Client: A phenylalanine flanked by leucines stands out in this largely helical site on pEK499-p136, a HEPN domain-containing protein from Hyphomicrobiales.

The target sequence is: MGSPRQFSREIPKRANRLIKELYDNLPESEDRPFKLKATFLLSAATSIISVPYERSAKNKEHLGDEDHAESIRQATQSAKPISGSSFYSGTWRYYRLDKGQGFPQLATEGFPTAVLEGLQGEDAIDNARAMSCRLFFSNLRNALSHGSVFYLDSDGNSGEDIQVNRFGFVSTDLDKRRKVIGLHIQTVTMAEFRGFLTEWVNWLTNLGNTSSQG

My starting minibinder, 68 residues long, is: MRRALRQLRKIMRAPEPTAEDLRALILAFAEDFAAIDDPSSPEGRAAHRQGFRFLQQGFLRYAAYGNN

Backbone model:
């Protein structure tokens, strides 16, 4: 049984160890290539992303999981670009779909042409790098929590017969009155997402090793 | 998702679930997922979503209380 102390680091560490032990040997069918591996990876990612994000909040200090809560809050909730973070890895793509462009039925129709073209455009990579840490992590956490994750092929298309290559994480964009004004859409390959989770877990694990010299 | 649910219940009741318990849940999900006749139907998509949530719950339980 793990100690409740350092829960924000121990849970991600254990989950990532299971990915390393199990992922490559999971069975998969020719009819649904990579969907089992994809679903497994996303399930583990919930523990890796959401636990430190939620338990580092200031109103959770009573949980005793707090040695590095401020560092974790800064890493996950800062307004600074995510690309400045040492754990940022992989080629992420970001597109914001404005509500005025019409909201698609993503579950039944997939990503519309405007979204696919936006995600394939040269700006999409730079826009992902420019996402604030807060937006980057909140979009991941919200998509995982609400099941708004899409399995995509290498071109960003969805469907039942695709070979899964990428994840699409989708969450609502809200104005200051909490009215929906758009969608945040970010994508990354499955392999790069697995790599990102490892870099994030390494960063969490090493927080105790980067002593404050202040 | 009958097999996956049975394995999830075992994990949720165990005071210290093992890595083998989690592997059993994953394999049960794989069997249930392979048995979906039409995964694109509303029923098939709902079953997949349910299995995803079962795996999430099992992972969280194991990561929090499991014994490596």
């Amino acid at each position: 049984m793990g100690s409740p102390r350092q829960f924000s680091r121990e849970i991600p560490k254990r989950a990532n160890r299971l990915i390393k032990e199990l992922y490559d040997n999971l069975p998969e069918s020719e009819d649904r290539p990579f969907k089992l591996k994809a679903t497994f990876l996303l399930s583990a990612a919930t523990s890796i992303i959401s636990v430190p994000y939620e338990r580092s909040a200031k109103n959770k200090e009573h949980l005793g999981d707090e040695d590095h809560a401020e560092s974790i809050r800064q890493a996950t909730q800062s307004a600074k670009p995510i690309s400045g973070s040492s754990f940022y890895s992989g080629t992420w793509r970001y597109y914001r779909l404005d509500k005025g462009q019409g909201f698609p039925q993503l579950a039944t129709e997939g990503f519309p042409t405007a979204v696919l073209e936006g995600l394939q455009g040269e700006d999409a990579i730079d826009n992902a790098r420019a996402m604030s840490c807060r937006l980057f992590f909140s979009n991941l956490r919200n998509a995982l929590s609400h099941g708004s994750v899409f399995y995509l092929d290498s071109d960003g298309n969805s469907g039942e017969d695709i070979q899964v290559n990428r994840f699409g994480f989708v969450s609502t964009d809200l104005d200051k009155r909490r009215k929906v004004i758009g969608l945040h859409i970010q994508t990354v390959t499955m392999a790069e997402f697995r790599g990102f989770l490892t870099e994030w877990v390494n960063w969490l694990t090493n927080l105790g090793n980067t002593s404050s010299q202040g | 998702m009958r097999r996956a649910l049975r394995q999830l219940r075992k994990i949720m009741r165990a005071p210290e679930p093992t890595a083998e318990d989690l592997r059993a849940l994953i394999l049960a999900f794989a069997e249930d997922f392979a048995a979906i006749d039409d995964p694109s139907s509303p029923e098939g998509r709902a079953a997949h979503r349910q299995g995803f949530r079962f795996l999430q719950q099992g992972f969280l339980r194991y990561a929090a209380y499991g014994n490596n």

Consultant: All the structures and binding effects we discuss are computed, and none is measured. Each variant is built on the running best and compared with it.

Client: What does A30N/Q56N/A63D do to binding strength?

Consultant: Predicted strength decreases, so the start remains the running best. There, A30 rests on target L36, Q56 hydrogen-bonds to target T46 and the L144 backbone, and A63 meets target I11 and R14. The variant has no reliable pose, and no single substitution can be blamed.

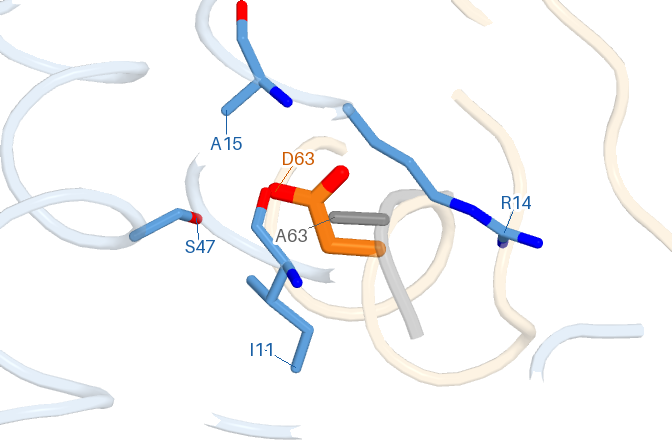
A63D laid onto the earlier pose near target I11 and R14, with the old side chain gray, the new one orange and target residues blue. In every panel, a dashed line is a polar contact in that particular model; the text follows the consensus of the predictions, so the two can differ.

Client: Does F29L/A30R/F33L hold the target as well as before?

Consultant: Yes, and better in the prediction, making it the running best. In binder helix 2, R30 keeps target L36 and adds a salt bridge to target E30, while L33 settles against target F34. These gains may outweigh losing F29's contacts with target L36 and T39, and binder L27's with target P27.

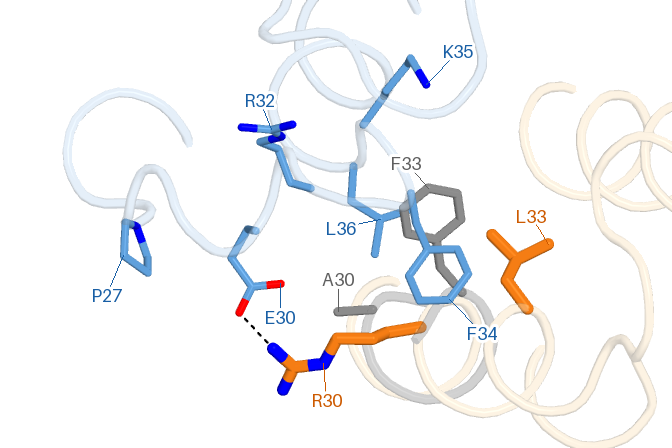
A30R and F33L beside target E30, F34 and L36.

Client: How would you categorise F52L/R53K/Q56S?

Consultant: As strongly affinity-reducing in the model, so it is dropped. In binder helix 3, F52 covers target T39, L42, S43 and G147, R53 hydrogen-bonds to the target's S145 backbone, and Q56 bonds to target T46 and L144. Shorter side chains may not reach, but the variant cannot be placed confidently and the effects are inseparable.

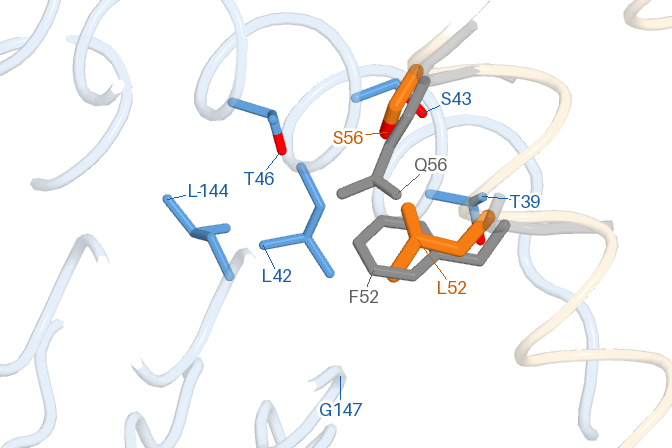
F52L and Q56S beside target L42, S43, T46 and L144.

Client: Does A63V compromise recognition?

Consultant: Yes, predicted recognition suffers, and alanine stays. On helix 3, A63 touches target I11 while its backbone hydrogen-bonds to target R14. So close an approach probably leaves little room for branched valine, though there is no dependable pose to show it.

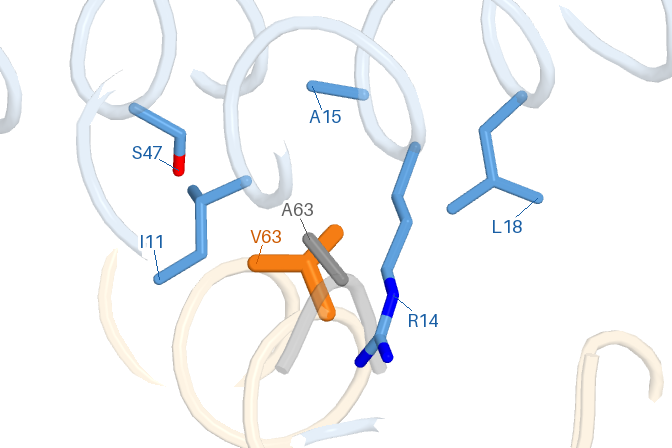
A63V beside target I11, R14 and A15.

Client: Which way does binding move with F59W?

Consultant: Downward, by prediction, so it is set aside. From helix 3, F59 sits among target A15, L18, F40, S43 and A44. Tryptophan also reaches target I19 and hydrogen-bonds to S43, but binder A64 loses target F7 and I11. The larger ring may disturb the fit nearby.

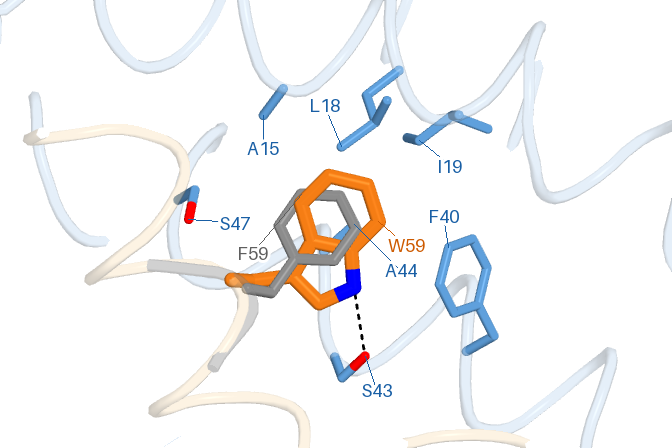
F59W among target L18, I19, F40 and S43.

Client: What is the impact of L29F?

Consultant: Computed binding strength increases, and this becomes the running best. Leucine has no stable partner here, whereas the restored phenylalanine reaches from helix 2 to target L36 and T39. The earlier triple therefore probably succeeds despite F29L.

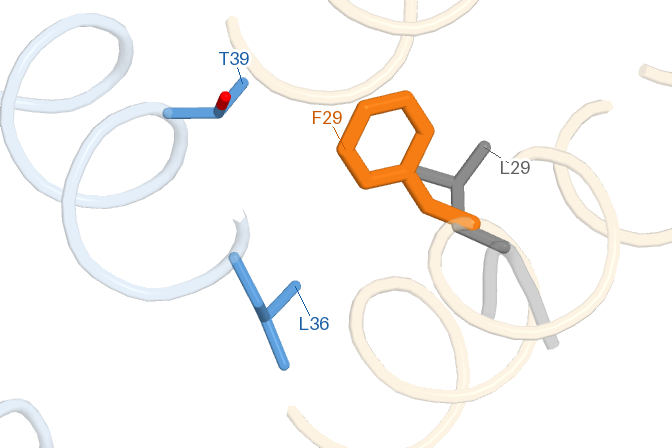
L29F beside target L36 and T39.

Client: Does R23M hold on as well?

Consultant: Yes, it is predicted to hold better, and it carries forward. Arginine on helix 2 only grazes target L22, N25 and P27. Methionine lies against target L22, and its flexible, nonpolar chain plausibly suits that leucine better than a charged group does.

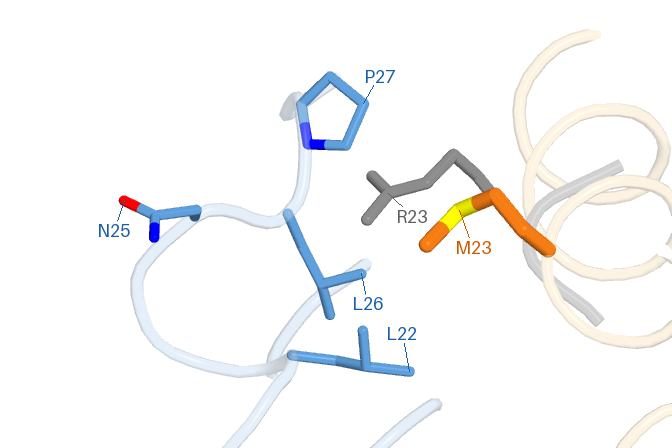
R23M beside target L22, N25, L26 and P27.

Client: Is L55K affinity-enhancing, reducing or neutral?

Consultant: Sharply reducing, as modelled, so leucine stays. L55 on helix 3 only brushes target T39 and S43, which hardly explains so large an effect. Burying a charge may be the cost, but the variant has no trustworthy pose.

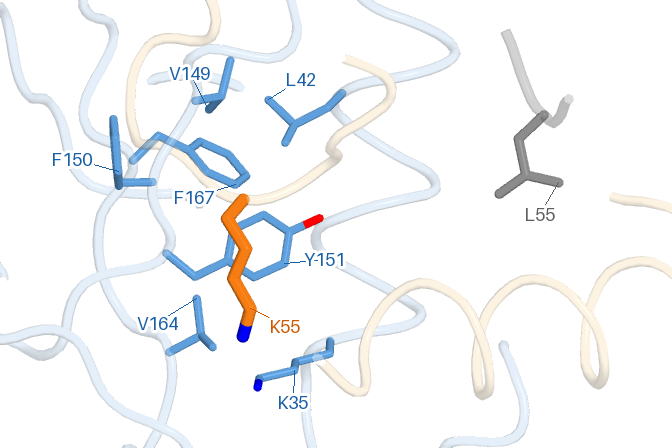
L55K laid onto the earlier pose, with target residues including L42, V149 and Y151.

Client: Does F59V compromise recognition?

Consultant: No, predicted recognition improves greatly, giving a new running best. Valine keeps target L18 and A44 but gives up F40. Binder M23 and I26 gain target L26, and binder A34 gains target F34, although binder Y65 loses target F7. Together with the tryptophan result, this suggests that less bulk here lets helix 2 sit closer.

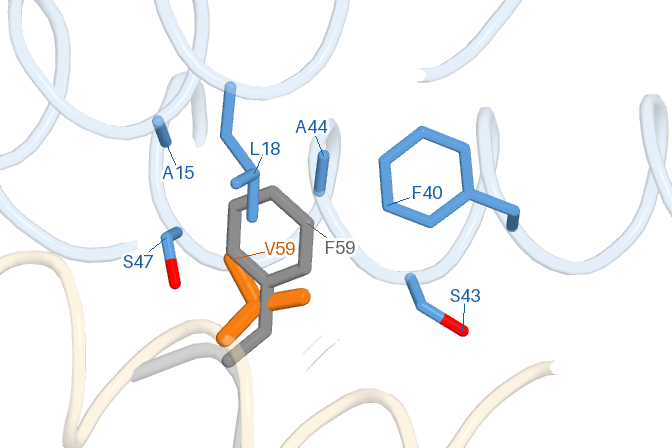
F59V among target L18, F40 and A44.

Client: In which direction does Y65F move binding?

Consultant: Neither appreciably, in the prediction, so tyrosine stays. Late in helix 3, Y65 touches target M1. Without the hydroxyl, the ring merely skims target R14, suggesting that the M1 contact contributes little.

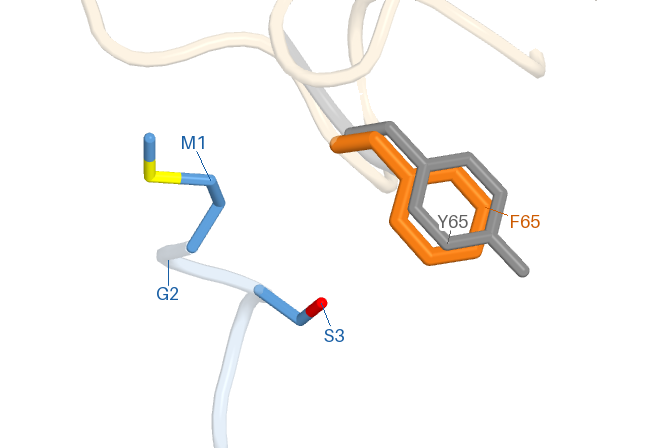
Y65F with target M1, G2 and S3.

Client: How does A19S/M23L/R45Q affect binding strength?

Consultant: Predicted strength is about the same, and none is kept. S19 on helix 2 gains a hydrogen bond to target E21, and Q45 on helix 3 gains one to the target's A107 backbone. L23 keeps target L22 but loses L26, and binder A34 loses target F34. Gains and losses may cancel.

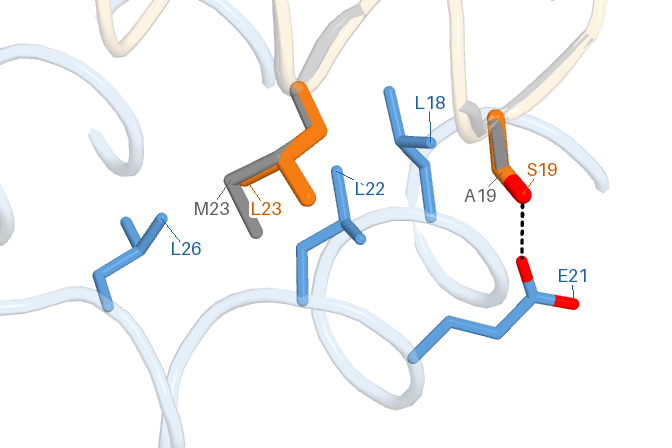
M23L and A19S beside target E21, L22 and L26.

Client: Does L55H hold the target as well as before?

Consultant: No, it is predicted to hold far less well, and is discarded. In the running best, L55 rests on target T39. With histidine the pose shifts, leaving it just grazing target H146 and G147. Binder L27 loses target P27, and binder A63 loses its backbone bond to target R14. Like lysine, histidine may be too polar here.

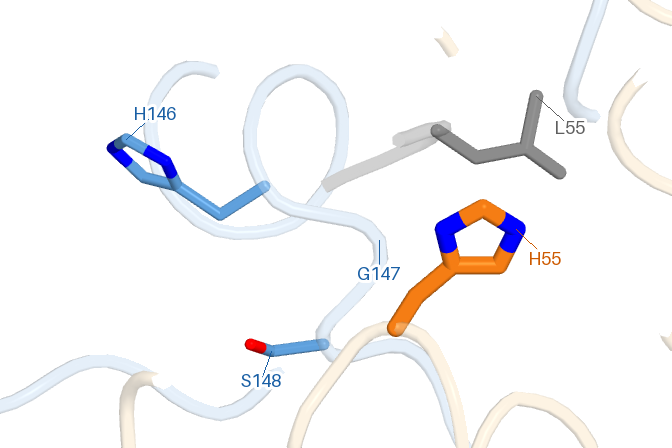
L55H near target H146, G147 and S148, with the old binder laid onto the new pose.

Client: Which category fits R45H?

Consultant: Affinity-neutral, as computed, so arginine stays. It makes only glancing contact with target A107 and T108, as histidine does with target A107 and E160. Neither seems to bear much load.

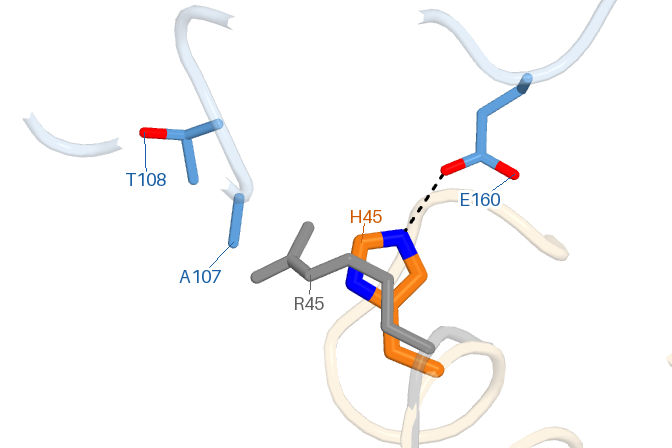
R45H near target A107, T108 and E160.

Client: Does A64S compromise recognition?

Consultant: No, predicted recognition is essentially unaffected, and alanine stays. Serine on helix 3 trades target I11 for F7, while binder M23 loses target L22. Either small side chain appears acceptable.

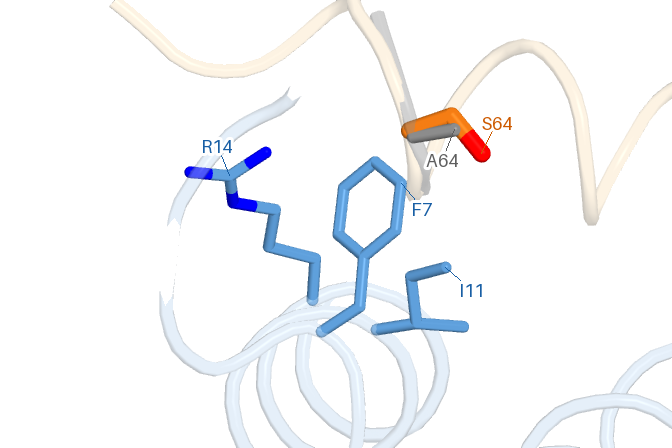
A64S beside target F7, I11 and R14.

Client: Which way does S40K shift binding?

Consultant: No real shift is predicted, so serine stays. Both residues lie against target E160 from a binder loop. Lysine offers an opposite charge but forms no modelled salt bridge, which may explain the tie.

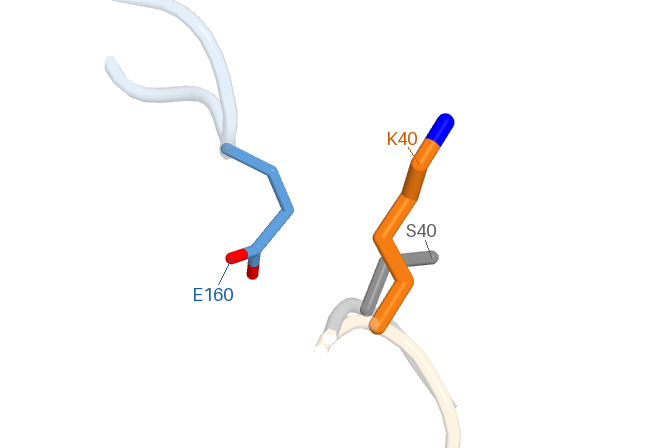
S40K beside target E160.

Client: What does L60S do to binding strength?

Consultant: Expected strength is roughly unchanged, and leucine stays. L60 on helix 3 contacts target I11, whereas serine scarcely reaches target S47. Binder A63 and A64 lose target A15 and I11 respectively, while binder N68 gains target R17, perhaps compensating.

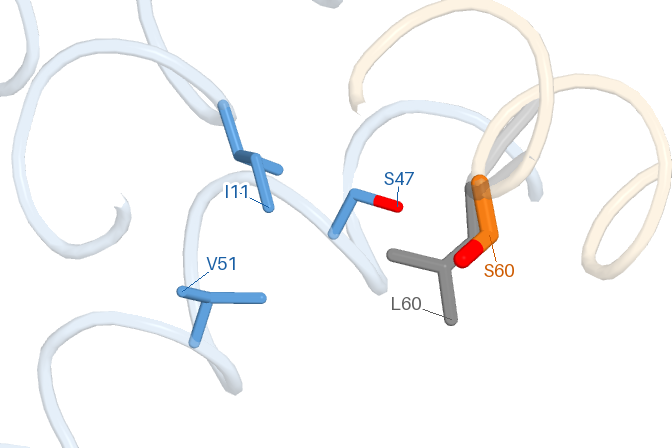
L60S near target I11, S47 and V51.

Client: Which design is best overall?

Consultant: The one carrying R23M/A30R/F33L/F59V, predicted to bind far better than the start, with a confidently modelled interface.

Its sequence is: MRRALRQLRKIMRAPEPTAEDLMALILAFREDLAAIDDPSSPEGRAAHRQGFRFLQQGVLRYAAYGNN

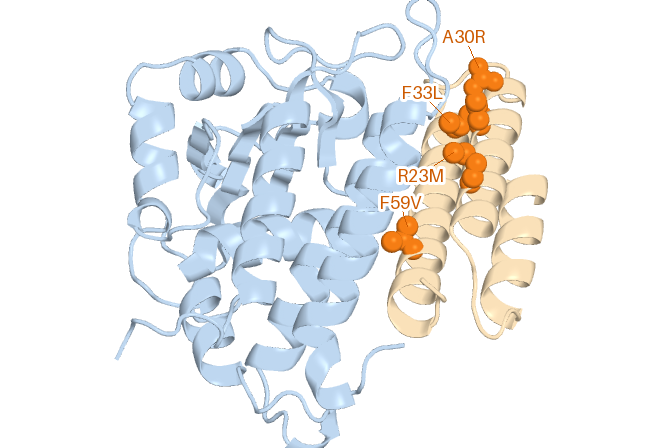
The whole final complex, with the target pale blue, the binder pale orange and side chains that differ from the start as orange spheres.

Client: So what does this target want from a binder?

Consultant: On binder helix 2, the predictions favor nonpolar M23 against target L22 and L26, and aromatic F29 against target L36 and T39. Binder R30 and L33 appear helpful together, though neither is tested alone, and the salt bridge to target E30 is absent from the final model.

On helix 3, they favor leucine at 55 over target T39, compact valine at 59 against target L18 and A44, and small alanine at 63 beside target I11. They also support keeping the binder's aromatic F52 and hydrogen-bonding R53 and Q56, on evidence from combined substitutions only.

They argue against lysine or histidine at binder position 55, large rings at 59 and extra bulk at 63. Positions 40, 45, 60, 64 and 65 tolerate the substitutions tried. Added contacts at one residue do not ensure better predicted binding, so judge each side chain by the fit of the whole interface.